A binder for a helical surface must cover exposed hydrocarbon side chains closely enough to displace water, while leaving nearby polar and charged groups either solvated or paired. The small subunit of exodeoxyribonuclease 7 from Chloroflexota posed this problem with helices bearing leucine, valine, methionine and aromatic residues among glutamates and glutamines. The binder was a nanobody, numbered here sequentially, like the target, rather than by an antibody scheme. All the structures and binding outcomes below came from a model, and none was measured.

Target sequence: MNDNSKMNLESLSFEQAMQELEQIVTQLENGEQTLQETLAYYQRGQTLVQYCLRLLEQAELTIRTVNDEKP

Starting nanobody: QVQLVESGGGLVQAGGSLRLSCVVSGSISSELAMGWYRQAPGKQRELVAAIVLKKFIEYVDSVKGRFTISKDNAKKTVYLQMNSLKPEDTADYFCNLLYKKGGLKIVWGQGTQVTVSS

A model of the two together, with the target as the first chain:
Amino acid sequence: MNDNSKMNLESLSFEQAMQELEQIVTQLENGEQTLQETLAYYQRGQTLVQYCLRLLEQAELTIRTVNDEKP
Amino acid sequence: QVQLVESGGGLVQAGGSLRLSCVVSGSISSELAMGWYRQAPGKQRELVAAIVLKKFIEYVDSVKGRFTISKDNAKKTVYLQMNSLKPEDTADYFCNLLYKKGGLKIVWGQGTQVTVSS
Repeated sequence: MNDNSKMNLESLSFEQAMQELEQIVTQLENGEQTLQETLAYYQRGQTLVQYCLRLLEQAELTIRTVNDEKP
Repeated sequence: QVQLVESGGGLVQAGGSLRLSCVVSGSISSELAMGWYRQAPGKQRELVAAIVLKKFIEYVDSVKGRFTISKDNAKKTVYLQMNSLKPEDTADYFCNLLYKKGGLKIVWGQGTQVTVSS
């Protein structure tokens, strides 16, 4: 039985990671989780945040922006 | 068009403080992340601090306890309070915005220079 909670971080695109982050925030805002579930969502969210920010830092984004100019 | 305008950089002695500001102009549908990155001469751009989905705050280890990121939603402004500045903090500091408007959009500011003298 597939369990989406086991998705490997290294296989996620930037867009997929941001999409999962948005889903996590929605779950946290709905307030329907146990304490244990809330802590797990928050920890997963922090992991995804660090991953996404590292990609921005290294400019390894899959998003194509032709106007992304050097500062 | 969405633009980011940084301000607050300058020359400061080691141990001093600066506060950077980044104002968002234009209309956005959904803010996903805002943050500060920096790049020193000859180095790769690195994360300094970011607020993601208005819930997650991240700092690079070298600035923890010294820098504080904050946001004023009414003014559409993100701040970076930089205390106990060190010469190794010398860099161009860039504001970054990640938002949705139909699709995922990334915007960078033009940068503001911070120079910390010993």

At the start, the binder's CDR2 lay across two helical stretches, with its L53 against target L21, E22 and V25, and its F56 against target Y42, G45, Q46 and V49. In CDR1, L32 touched target M18. In CDR3, L98 and L104 met target F14, and K100 formed a salt bridge with target E22. Each variant was made from the running best, initially this design, and compared with it.

The first variant combined L53W, K55I, L98R and K100H, and was predicted to weaken binding. It gave no reliable pose, so only the old contacts could guide an explanation. Binder L53 and K55 had lain along the target helix from L21 to L28. Arginine brought charge to a position that had touched target F14 and M18, while histidine, mostly neutral, was a doubtful partner for target E22. Any of these changes could have contributed.

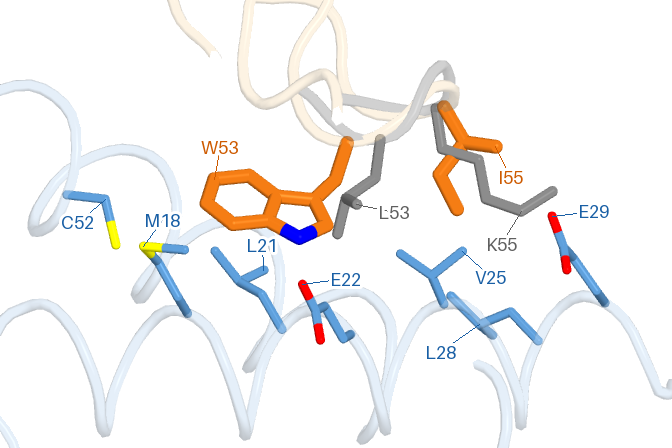
L53W and K55I near target L21, E22, V25 and L28, with old side chains in gray, new ones in orange and target residues in blue. In every panel, a dashed line is a polar contact in that particular model; only those that persist from model to model count as bonds in the text.

The next set, V52A, L53Y, L98P and L104A, was disfavored by the calculation, which could not place the variant with confidence. The alanines shortened side chains that had covered target V49 and L53 in one region and target F14 and E15 in another. Lost nonpolar contact was a plausible cause, as was the backbone restriction imposed by proline.

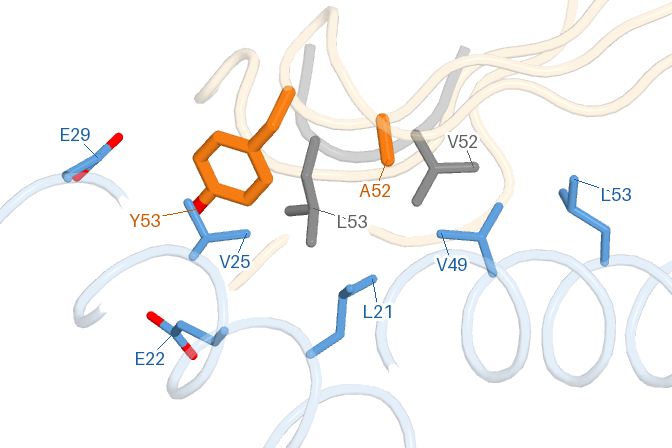
L53Y and V52A with target L21, E22, V25, V49 and L53.

The single mutation I106L made the nanobody more likely to bind, by the model. In CDR3, isoleucine had touched target L56 and I63, whereas leucine, which branches one carbon farther from the backbone, touched only I63. The contacts did not explain the gain. This variant became the running best.

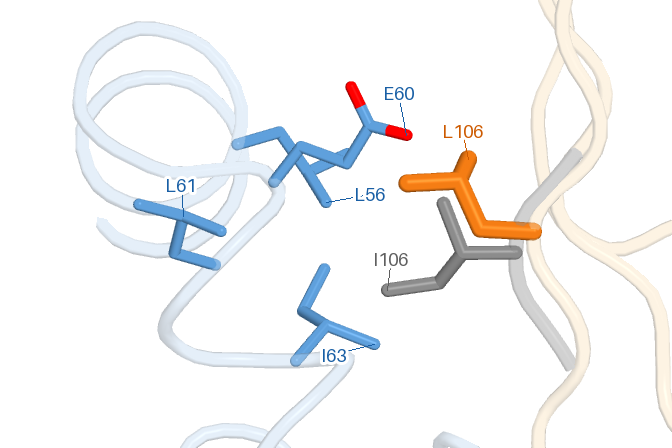
I106L beside target L56, E60, L61 and I63.

For L53R, F56D, E58Q and K100H together, the predicted effect was strongly negative. No dependable pose emerged. The ring of binder F56 had spanned target L21, Y42, G45, Q46 and V49, and binder L53 had covered a largely nonpolar patch nearby. Charged groups are costly to remove from water, so aspartate and arginine probably suited these places poorly, although the other mutations could not be excluded.

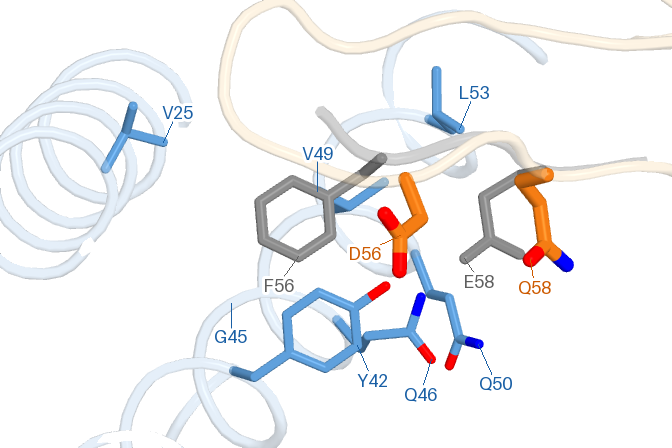
F56D and E58Q, with the variant laid onto the earlier pose, near target Y42, Q46, V49, Q50 and L53.

L32P left predicted binding about the same and was not kept. Proline rested against target M18 as leucine had, suggesting that this CDR1 position could accept a smaller nonpolar side chain and a more constrained backbone.

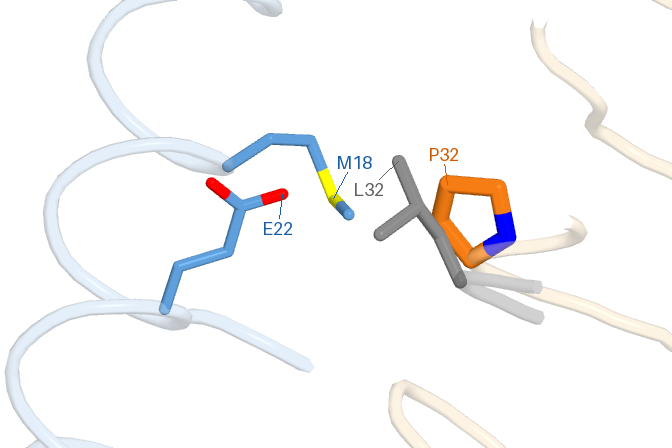
L32P next to target M18 and E22.

Pairing A50F with L104F was predicted to weaken binding. Binder A50 had sat against target L53, and binder L104 against target F14 and E15. Phenyl rings may have crowded these contacts, particularly where only a methyl group had stood, but the new pose was too uncertain to tell.

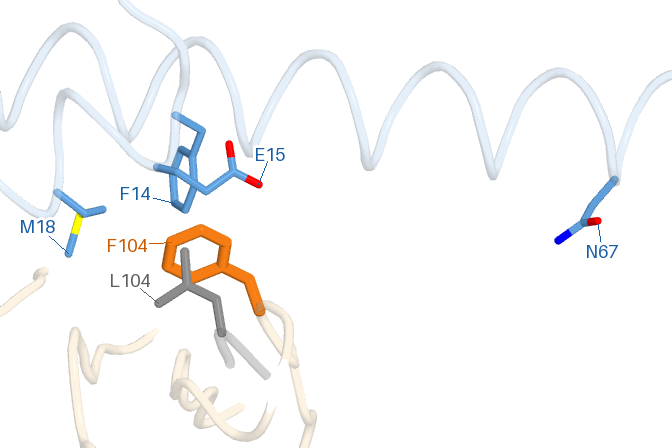
L104F near target F14, E15 and M18.

For L53I alone, the predicted effect was negative. Binder L53 had fitted against target L21, E22 and V25, but with isoleucine the model could not settle on a pose. The two side chains are isomers of similar hydrophobicity, so the result suggested that shape mattered here, and that a branch next to the backbone suited this CDR2 position poorly.

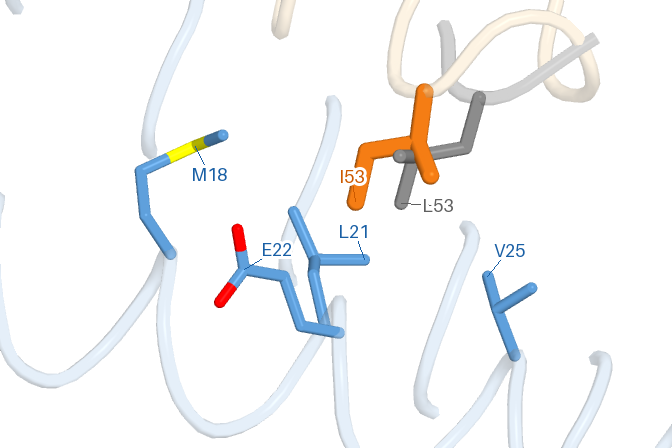
L53I beside target M18, L21, E22 and V25.

Two CDR1 mutations, I28V and A33I, were favored by the calculation. Binder position 28 made no lasting contact before or after. At position 33, however, isoleucine reached target M18, L53 and L56, where alanine had made no steady contact. Filling this hydrophobic space between the helices was the likelier explanation, though it was not tested alone. Both mutations joined I106L in the running best.

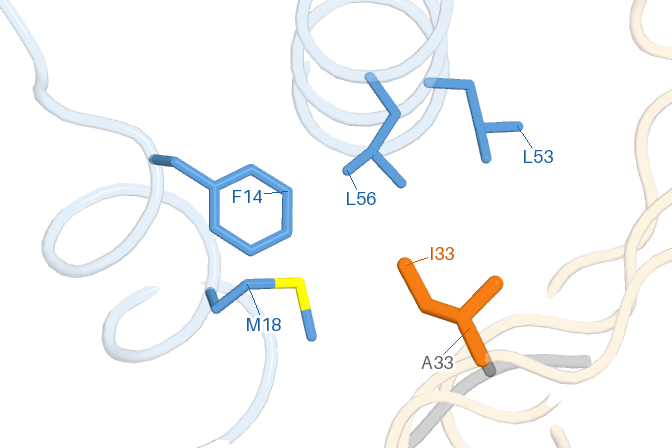
A33I among target F14, M18, L53 and L56.

With L32I, L98S and G103D, the nanobody was less likely to bind, by the model. Binder I32 kept the contact with target M18, and position 103 still had no steady partner. Binder L98 had leaned on target F14, but serine only grazed target F14 and L56. The pose shifted, and binder I33 gained contact with target F14. A hydroxyl beside this nonpolar patch, or an added acid near an acidic target, may have been unfavorable.

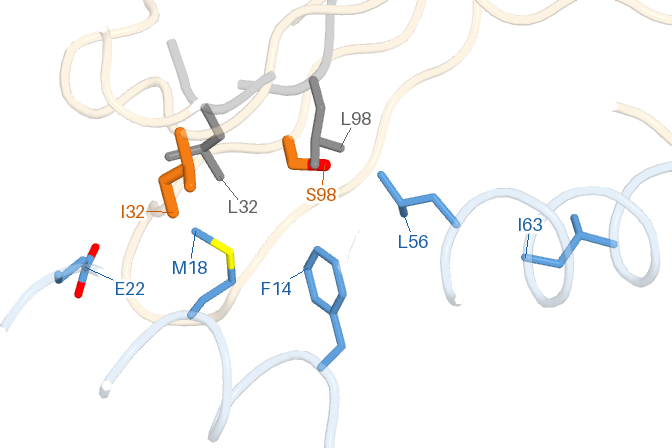
L32I and L98S with target F14, M18 and L56.

A50W, K101Y and L104Y were strongly disfavored by the calculation, which left the pose unresolved. Binder K101 had only brushed target V66, while binder L104 had contacted target F14. As with A50F, a large ring replaced the methyl group facing target L53, which again suggested crowding. Both variants also placed a ring at position 104, so the two sites could not be separated.

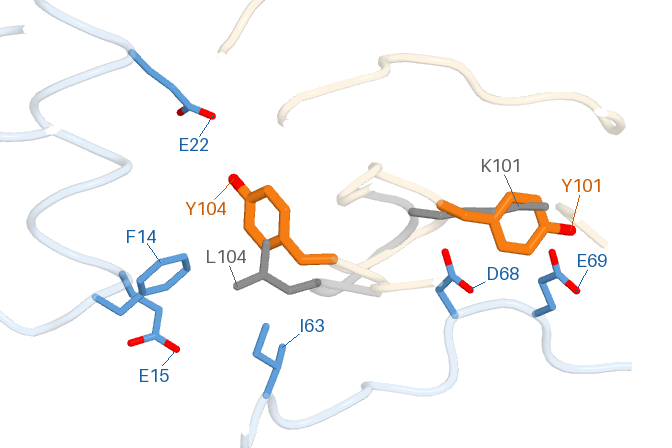
L104Y and K101Y, with the variant laid onto the earlier pose, near target F14, E15, I63 and D68.

A variant carrying V52L, F56L, E58Q and L106Y was predicted to weaken binding greatly. Its contacts could not be assigned reliably. Binder L106 no longer had a steady partner in the running best, but V52, F56 and E58 all converged on target V49. Reshaping this CDR2 cluster and removing its ring probably spoiled the fit.

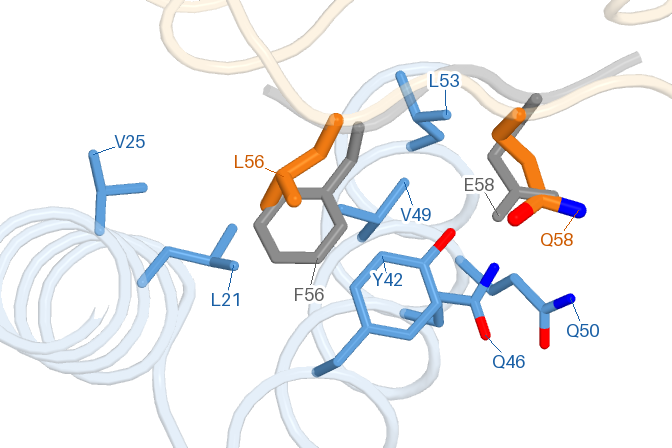
F56L and E58Q near target Y42, Q46, V49, Q50 and L53.

When F56L was paired with G103F, the predicted effect was also strongly negative. Binder position 103 made no steady contact with either side chain. Leucine at position 56 touched target V25 and V49, but lost the ring's contacts with target L21, Y42, G45 and Q46. This suggested that hydrophobicity alone was insufficient and that the site needed a broad, flat side chain, although replacing glycine might also have disturbed CDR3.

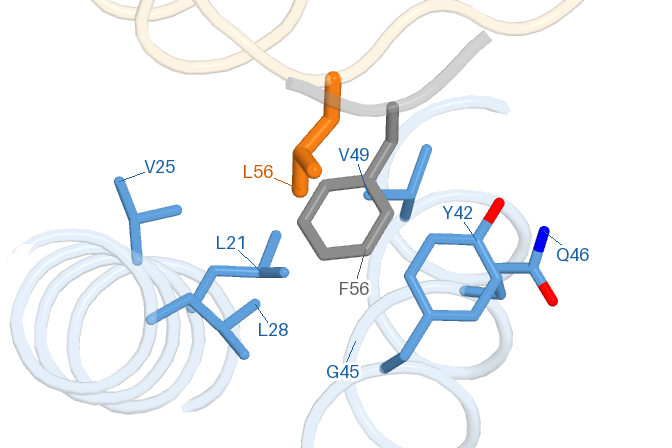
F56L among target L21, V25, Y42, G45, Q46 and V49.

I33Y with F56V made binding far less likely, by the model, and yielded no trustworthy pose. Valine offered even less surface than leucine to replace the ring at binder position 56. Tyrosine, meanwhile, brought a hydroxyl to a position that had faced the nonpolar target residues M18, L53 and L56. Either change could have been costly.

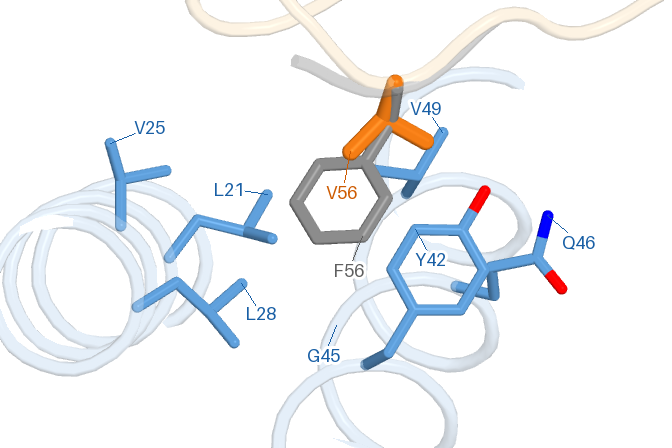
F56V, with the variant laid onto the earlier pose, near target L21, Y42, G45, Q46 and V49.

M34N, K55F and L98A together were predicted to strengthen binding. Binder K55 had touched target V25 in the running best, and phenylalanine extended this to target L28 and Y42, a surface well suited to an aromatic ring. Position 34 had no steady contact. Alanine at 98 only skimmed target F14, but binder I33 now met that residue, and framework Y37 met target L56. The new ring plausibly drove the gain, though all three mutations were tested and carried forward together.

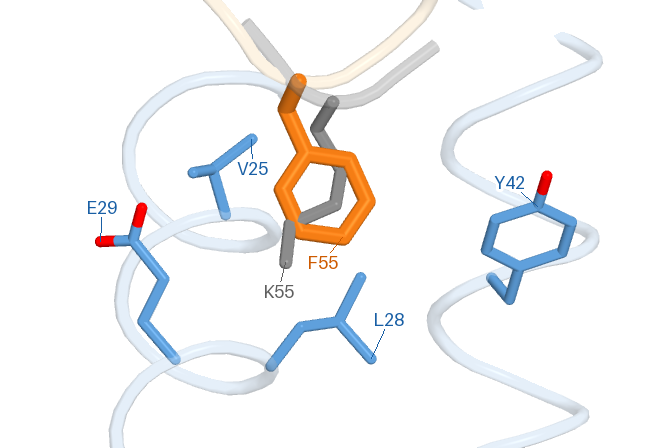
K55F beside target V25, L28, E29 and Y42.

The combination of A50L, L53V and F56N was heavily disfavored by the calculation. Although no pose was secure, each mutation had a possible cost. Leucine added bulk against target L53, valine shortened the reach toward target M18, L21, E22 and V25, and asparagine put a small polar amide in place of the ring between the helices.

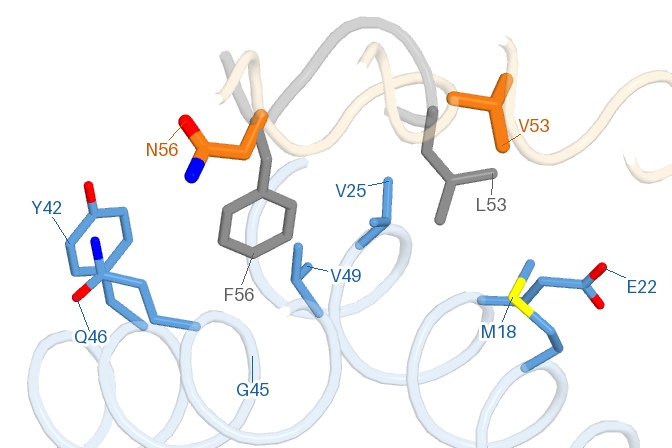
F56N and L53V with target M18, E22, V25, Y42 and V49.

I33T, L53F and E58G had a large negative predicted effect. Binder F53 preserved leucine's contacts, but T33 lost target F14 and M18 and kept only target L53. Binder E58 had hydrogen-bonded to target Q46 and lain against target V49 and L53, whereas glycine made only glancing contact. The salt bridge from binder K100 to target E22 also disappeared, as did the contact of binder Y37 with target L56. The smaller side chains at 33 and 58 seemed the likelier causes.

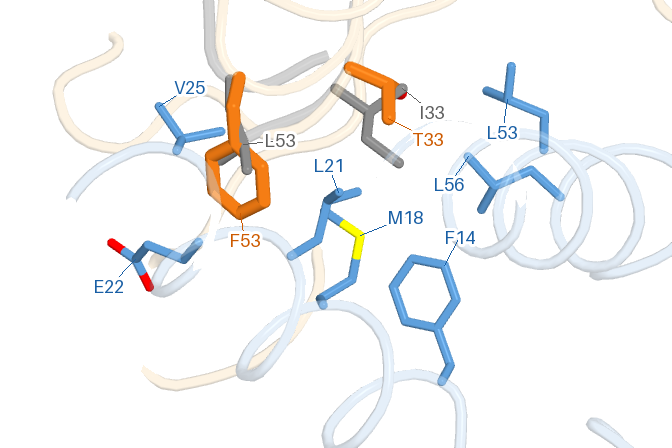
L53F and I33T near target F14, M18, L21, V25 and L53.

With I33W, L53F and F56W, predicted binding was essentially unchanged, and the running best stood. Binder W33 added target C52 and L56 to its contacts, F53 kept the same partners, and W56 kept its own while hydrogen-bonding to target Q46. Elsewhere, binder E58 gained a hydrogen bond to target Q50, but binder A50 and V52 lost target L53. Large rings could evidently be accommodated together, with gains and losses perhaps cancelling.

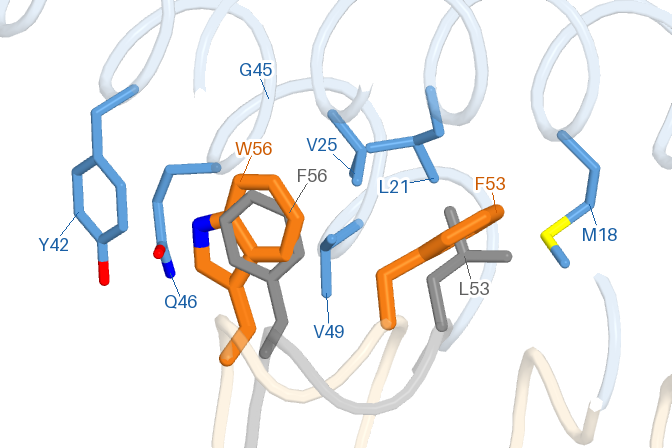
F56W and L53F among target M18, L21, V25, Y42, Q46 and V49.

For S29P, S30K, K54D and K101D, the predicted effect was positive, and all four were retained. None of the original residues had held a steady target contact, and among the replacements only K30 did, forming a salt bridge with target E22. This pairing may have helped, as may stiffening of CDR1 by proline. The gain came even though binder I33 lost target M18 and binder Y37 lost target L56 and E57.

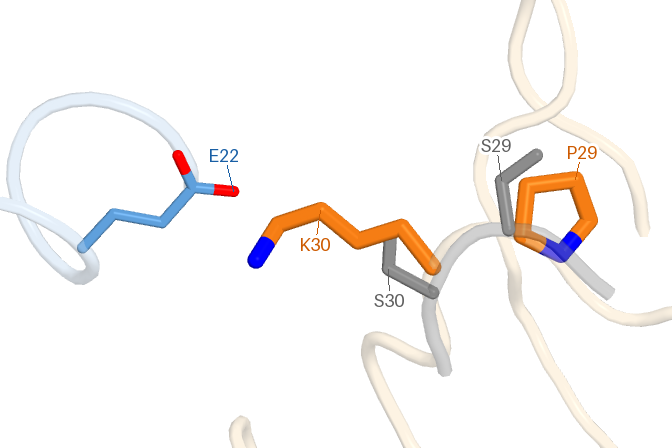
S30K and S29P near target E22, with the old binder laid onto the new pose.

This variant was the overall best, with a confidently modelled interface and far stronger predicted binding than the start. It carried I28V, S29P, S30K, A33I, M34N, K54D, K55F, L98A, K101D and I106L.

Final nanobody: QVQLVESGGGLVQAGGSLRLSCVVSGSVPKELINGWYRQAPGKQRELVAAIVLDFFIEYVDSVKGRFTISKDNAKKTVYLQMNSLKPEDTADYFCNLAYKDGGLKLVWGQGTQVTVSS

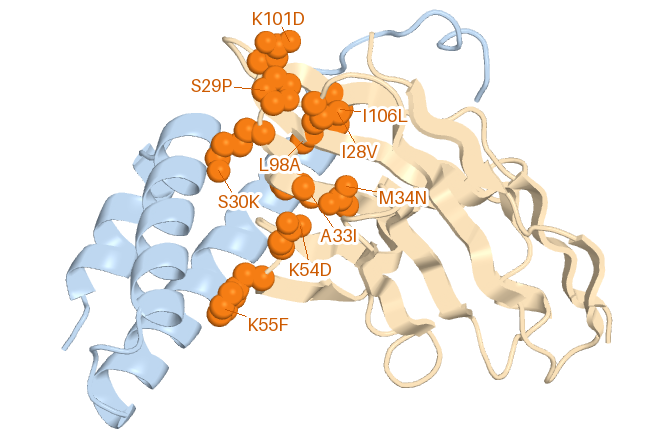
The whole final complex, with the target in pale blue, the binder in pale orange and side chains that differ from the start as orange spheres.

The predictions favored a closely fitted hydrophobic face centred on CDR2. At binder position 56 they favored an aromatic ring spanning target L21, V25, Y42 and V49, and every variant with an aliphatic, polar or charged residue there fared far worse. Binder position 53 suited leucine and tolerated phenylalanine in combination, but isoleucine was disfavored. Favored combinations added phenylalanine at 55 against target V25, L28 and Y42, isoleucine at 33 against target F14 and L53, and lysine at 30 opposite target E22. Binder L32, A50, V52, E58 and L104 completed the interface. The changes to avoid, by the model, were loss of the ring at 56 and branching near the backbone at 53, and, on the less direct evidence of mixed variants, bulk at 50, rings at 104, hydroxyl-bearing residues at 33 and removal of the side chain at 58.